# A minibinder against caffeoyl-CoA O-methyltransferase

The target was caffeoyl-CoA O-methyltransferase from Mesangiospermae.

Target sequence, possibly a single domain: MHYDFAFVDAEKKMCQEYYELLLQLVRVGGVIVIDNVLWHGKVVDPMVNDAKTISIRNFNKNLMEDKRVSISMVPIGDGMTICRKQ

Starting binder sequence: MKLKIKEQMEEQMKNLLKKEPESVTESLDPKTGNYYLKFEISDDNFKFIFEVFIKKLKGKKAKVTINIYIKRDGKESYIKIEKETPYYLLN

All structures and effects on binding came from a prediction model's assessment of the interface, and none was measured.

## The hydrophobic face of the binder's sheet

The first variant changed binder phenylalanine 50 to methionine and was predicted to be neutral. In strand 3, Phe50 had rested against target Ile82, which methionine only grazed, so a snug fit there seemed dispensable. The starting design remained the reference, the design on which each variant was built and which only a superior variant replaced.

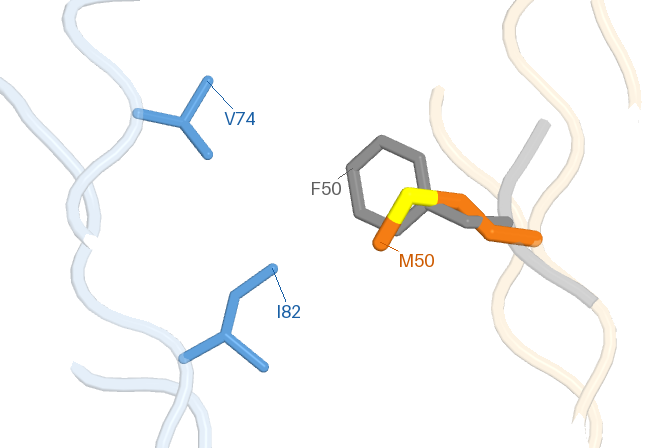
Phenylalanine 50 to methionine, with the old side chain in gray, the new one in orange, and target Val74 and Ile82 in blue. The close-ups each come from a single predicted structure, whose polar contacts are dashed; the text counts only contacts that most of the models share.

Changing isoleucine 70 to leucine together with lysine 83 to glutamine reduced predicted binding. Binder Ile70 had contacted target Asp4, Phe5 and Val31, while Lys83 formed a salt bridge with target Asp35. The variant could not be placed reliably. Glutamine lacks the charge for that bridge and leucine branches differently from isoleucine, so either substitution could have been responsible.

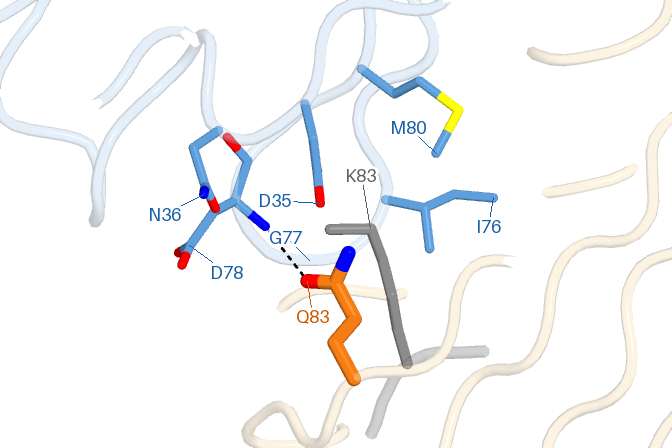
Lysine 83 to glutamine, near target Asp35, Asn36 and Ile76.

With isoleucine 79 changed to valine and leucine 90 to asparagine, computed binding went down. In the reference, binder Ile79 lay against target Phe5 and Phe7, and binder Leu90 against target Ile76. The new complex was uncertain, but shortening one side chain and making the other polar probably left these hydrophobic residues less well covered.

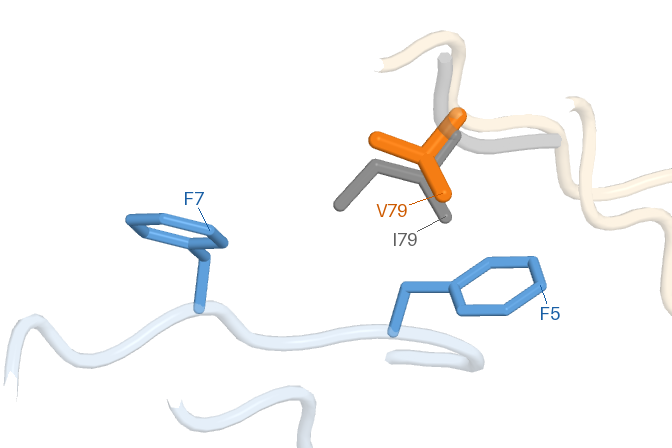
Isoleucine 79 to valine, superimposed on the reference pose beside target Phe5 and Phe7.

The pairing of isoleucine 68 to proline with isoleucine 81 to alanine was inferior by the score. Binder Ile68 had met target Phe5, and Ile81 had covered target Val33 and Met80. No dependable arrangement emerged for the variant. Proline removes a backbone hydrogen-bond donor and may have disturbed strand 4, while alanine offers little of isoleucine's nonpolar bulk.

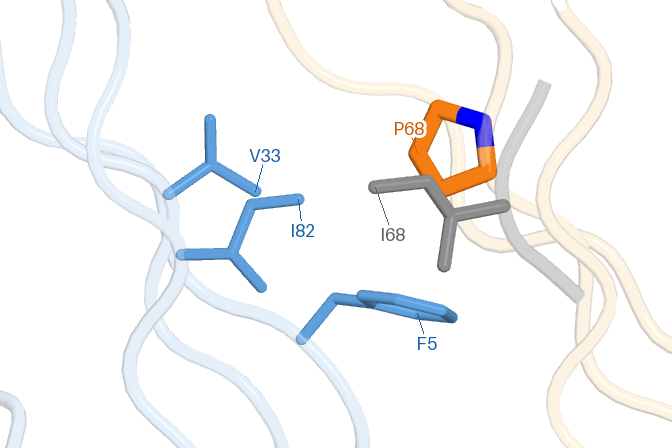
Isoleucine 68 to proline, superimposed on the reference pose with target Phe5, Val33 and Ile82.

## Strands 3 and 4

Substituting glutamate 51 to serine was predicted to be strongly deleterious. Binder Glu51, in strand 3, had no consistent partner on the target, yet the model could no longer settle on a complex. The contacts did not explain this result.

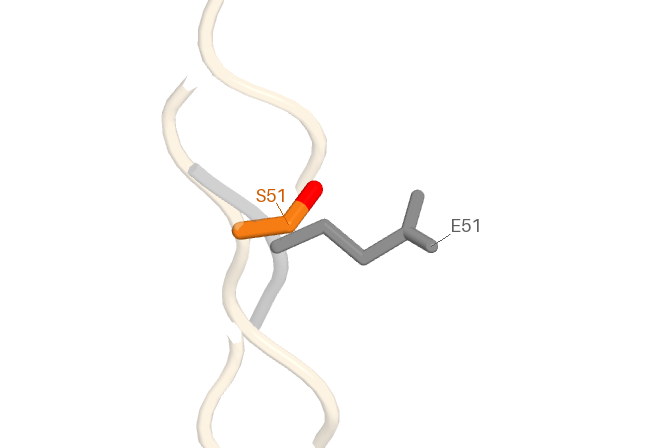
Glutamate 51 to serine, with no target residue near enough to draw.

When glutamate 51 to serine was combined with arginine 72 to phenylalanine, predicted binding was essentially unchanged from the reference. Binder Arg72, in strand 4, had formed a salt bridge with target Asp4 while lying against the like-charged target Arg27. Phenylalanine contacted both, along with target Gly29 and Gly30, and Ser51 made no lasting contact. Among other shifts, binder Phe48 reached target Ile82, and binder Asp43 lost its salt bridge to target Arg84.

Phe72 thus offset the cost of Ser51, perhaps by exchanging mixed electrostatics for broader packing. It was not tried alone, and neither substitution was kept.

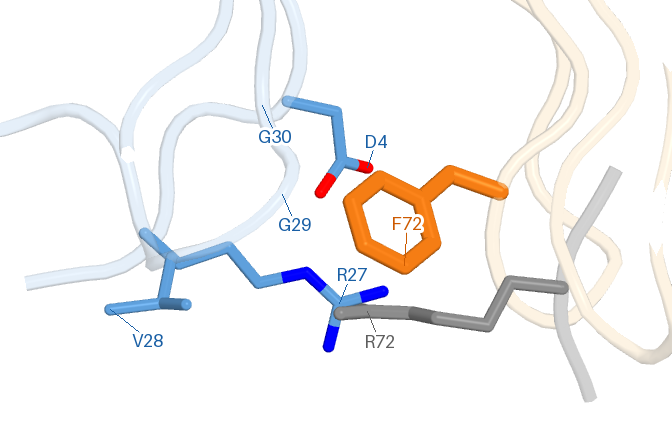
Arginine 72 to phenylalanine, among target Asp4, Arg27, Gly29 and Gly30.

## Helix 1 and the target strand around Ser72

The next variant changed glutamine 12 to histidine and proline 86 to aspartate, and computed binding went up. Binder Gln12 had simply leaned on target Ser72, whereas histidine also hydrogen-bonded to it and reached target Val74. Elsewhere, binder Ile79 gained contact with target Val33, and binder Thr85 with target Ile76.

A ring carrying polar nitrogens plausibly suited a site where a hydroxyl adjoins an aliphatic side chain. Position 86 had no stable target contact before or after, but it could have influenced strand 5, so the credit could not be divided. This variant became the reference.

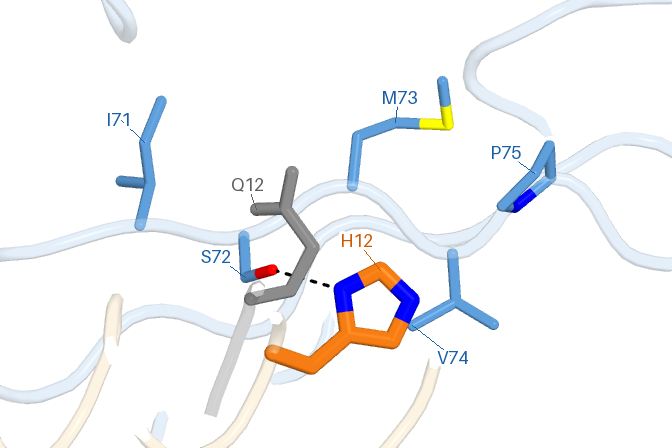
Glutamine 12 to histidine, facing target Ser72, Met73 and Val74.

Changing methionine 13 to phenylalanine greatly improved predicted binding. Neither side chain at this helix position engaged the target consistently, so direct contacts offered no explanation. The ring may have steadied the helix within the binder, though that was conjecture. Phe13 joined His12 and Asp86 in the new reference.

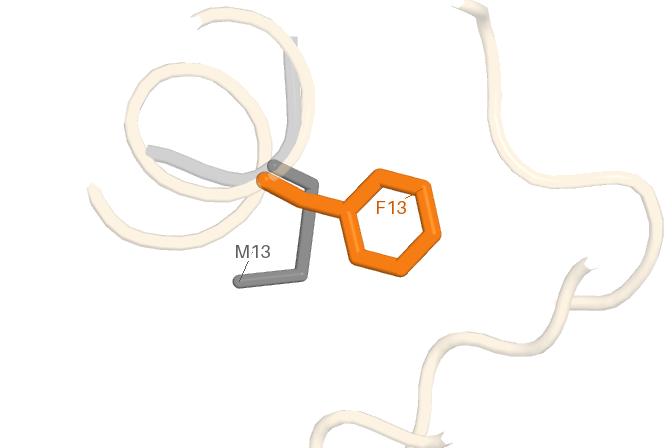
Methionine 13 to phenylalanine, with no target residue within drawing range.

## Strand 3 beside target Arg27 and Val28

On changing phenylalanine 46 to tyrosine, computed binding went down sharply. In the current reference, binder Phe46 only brushed target Arg27 and Val28. The variant's position on the target was too uncertain to show why one added hydroxyl cost so much in this sequence, and it was set aside.

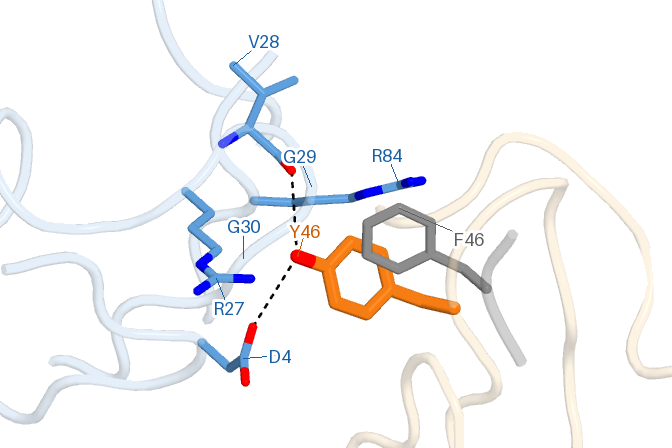
Phenylalanine 46 to tyrosine, near target Arg27, Val28, Gly29 and Arg84.

## Helix position 12, strand 5 and the binder's tail

A variant carrying histidine 12 to isoleucine and leucine 90 to asparagine was far inferior by the score. Isoleucine still touched target Ser72 and Val74, but the hydrogen bond to Ser72 disappeared, as did one from binder Asn15 to the same serine. Binder Asn90 also gave up leucine's contact with target Ile76. Both variants containing Asn90 fared poorly, but each carried another substitution, so the loss could have arisen at either site.

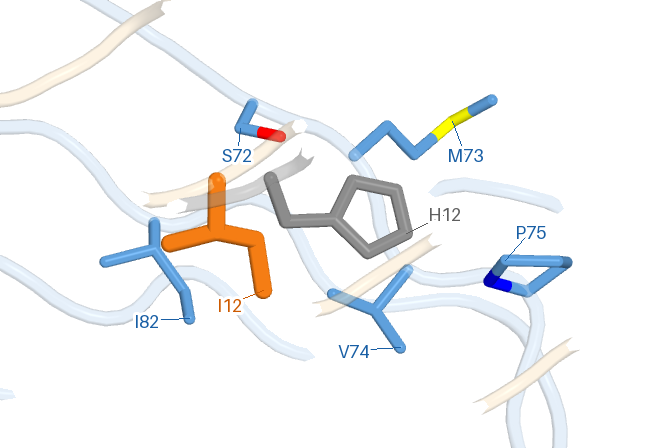
Histidine 12 to isoleucine, beside target Ser72, Val74 and Ile82.

Histidine 12 to methionine, made with tyrosine 78 to phenylalanine, was predicted to be deleterious. Methionine spread across target Ser72, Val74 and Ile82 without histidine's hydrogen bond, while either ring at binder position 78 merely skimmed target Phe5. The helix gained contacts with target Pro75 and Ile76, but binder Leu16 lost its backbone hydrogen bond to target Ser70, and binder Ile66 and Thr85 parted from target Met80 and Ile76, respectively. The added nonpolar contact apparently did not repay these losses.

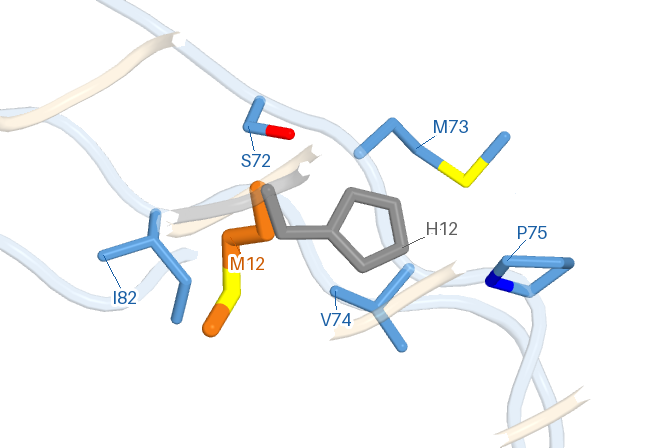
Histidine 12 to methionine, with target Ser72, Val74, Pro75 and Ile82.

Changing tyrosine 78 to lysine left predicted binding about the same. Like tyrosine, lysine made only glancing contact with target Phe5, consistent with a peripheral position on strand 5 that tolerated quite different chemistry. The reference stayed as it was.

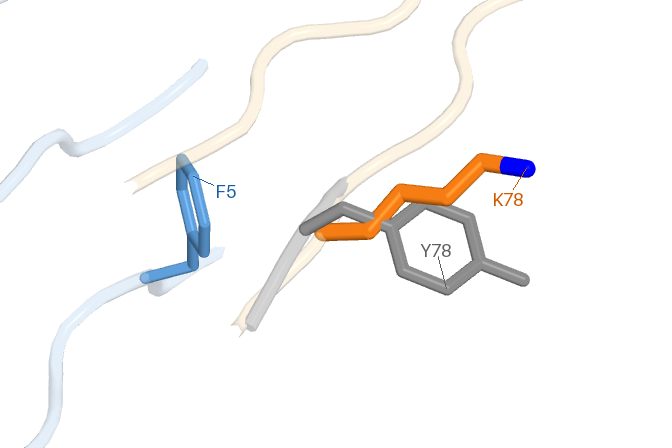
Tyrosine 78 to lysine, next to target Phe5.

## Sheet and helix contacts across the target's strands

Together, isoleucine 66 to arginine and lysine 83 to methionine greatly reduced predicted binding. Binder Ile66 had sat against target Met80, and Lys83 had paired with target Asp35 while touching target Ile76. The model gave no trustworthy placement, but a charge on the hydrophobic face and a missing salt bridge were both plausible causes. As before, the removal of Lys83 was not tested in isolation.

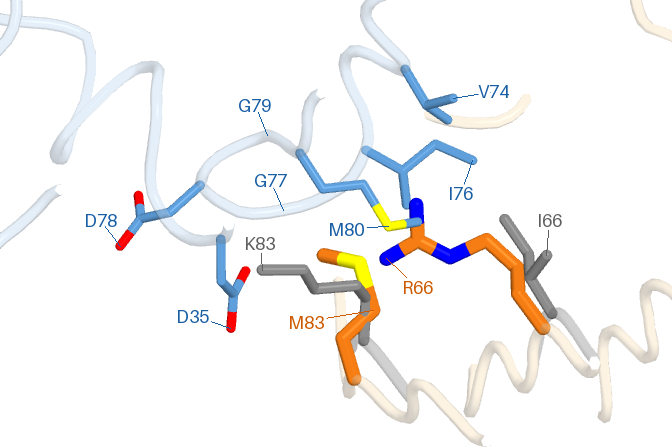
Isoleucine 66 to arginine and lysine 83 to methionine, superimposed on the reference pose near target Asp35, Ile76 and Met80.

Leucine 16 to glutamine, combined with isoleucine 70 to tryptophan, was predicted to be highly deleterious. Besides its backbone hydrogen bond to target Ser70, binder Leu16 had nestled against target Ile71, Ser72 and Ile82. Binder Ile70 had adjoined target Asp4 and Phe5. With no reliable complex to inspect, one reading was that glutamine was too polar for its site, or tryptophan too large.

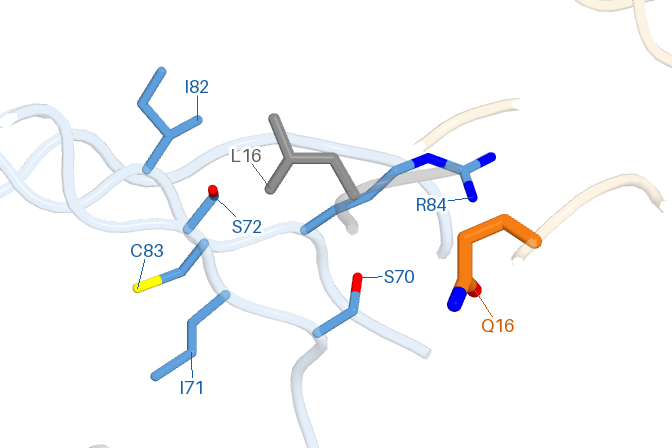
Leucine 16 to glutamine, superimposed on the reference pose by target Ser70, Ile71, Ser72 and Ile82.

Computed binding went down steeply when leucine 16 was changed to methionine and phenylalanine 48 to glutamate. The binder adopted a different orientation, in which neither new residue held a contact. Binder Phe48 had covered target Val31, and burying a carboxylate there would be expected to cost more than the conservative exchange in the helix, although the two effects were not separated.

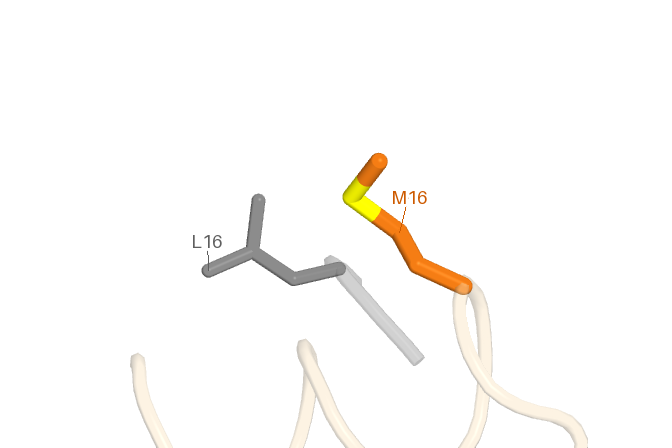
Leucine 16 to methionine, with the earlier binder superimposed on the new pose and no target residue close enough to show.

Changing histidine 12 to leucine and serine 77 to glutamate gave a design that was markedly inferior by the score. Binder Ser77 had hydrogen-bonded to target Asp4 and touched target Phe5. The variant's docking was unresolved, but glutamate would have brought a negative charge close to that aspartate, and leucine could not have reproduced histidine's hydrogen bond to target Ser72.

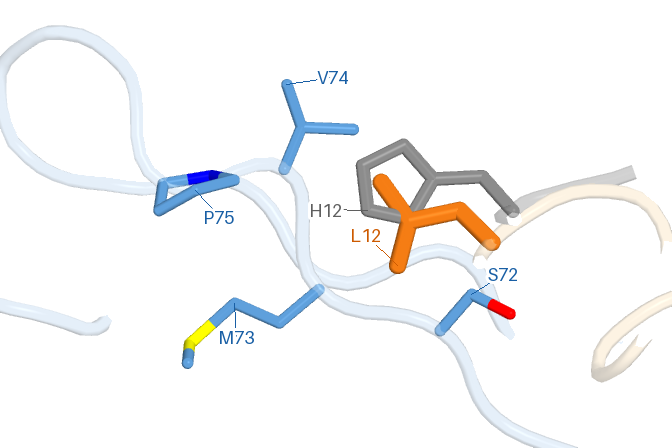
Histidine 12 to leucine, alongside target Ser72, Met73 and Val74.

## Positions 46 and 78 at the margins of the interface

Phenylalanine 46 to tyrosine and tyrosine 78 to lysine were then made together, and the pair was predicted to be beneficial. Where binder Phe46 had hardly reached target Arg27 and Val28, tyrosine lay against target Gly29 and Arg84, hydrogen-bonding to the glycine's backbone and to the arginine. Binder Arg72 gained a hydrogen bond to the backbone of target Val28, and binder Ile70 reached target Gly30, although binder Ile79 lost contact with target Phe7.

Binder Lys78 still only grazed target Phe5. Since it had been neutral alone and Tyr46 alone strongly deleterious, the gain belonged to the combination, and the contacts did not reveal why one needed the other. Both were carried forward.

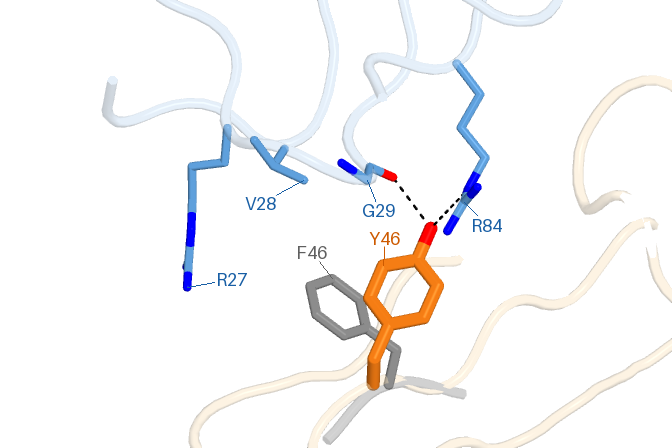
Phenylalanine 46 to tyrosine, with target Arg27, Val28, Gly29 and Arg84.

## The whole interface

That variant was the best design overall, far superior to the start by the score and with a confidently modelled interface. It differed from the starting binder by His12, Phe13, Tyr46, Lys78 and Asp86.

Final binder sequence: MKLKIKEQMEEHFKNLLKKEPESVTESLDPKTGNYYLKFEISDDNYKFIFEVFIKKLKGKKAKVTINIYIKRDGKESKIKIEKETDYYLLN

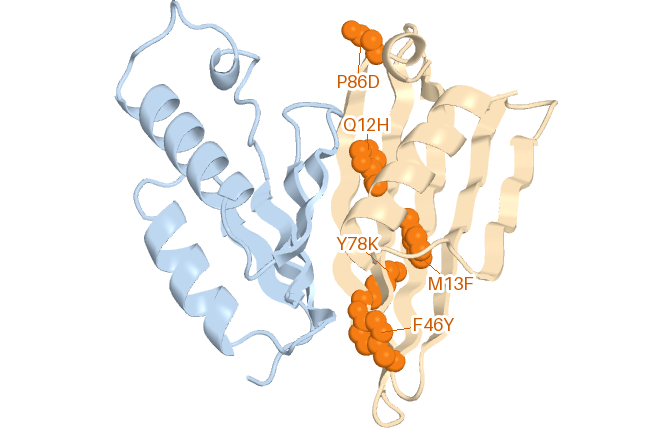
The final complex, with the target in pale blue, the binder in pale orange and the side chains that differ from the start as orange spheres.

The predictions favored a hydrophobic sheet face, with binder Phe48, Phe50, Ile66, Ile68, Ile70, Ile79 and Ile81 covering target Phe5, Val31, Val33, Met80 and Ile82. Binder Leu16 extended this surface from the helix, while Val64 and Leu90 met Ile76 in a target loop. Methionine was tolerated at position 50, but variants that brought charge, polarity, proline or a marked change of size to this surface scored lower, always as paired substitutions.

Around that core, the predictions favored matched polar partners: binder His12 and Asn15 for target Ser72, the small hydroxyl of binder Ser77 for target Asp4, and the positive charge of binder Lys83 for target Asp35. They argued against aliphatic residues or methionine at 12, an acid at 77 and an uncharged residue at 83, again on paired evidence. Tyr46 was favored as a partner for target Gly29 and Arg84 only when accompanied by Lys78. Away from the direct contacts, the predictions strongly favored phenylalanine at binder position 13 and disfavored changing glutamate 51 to serine on its own.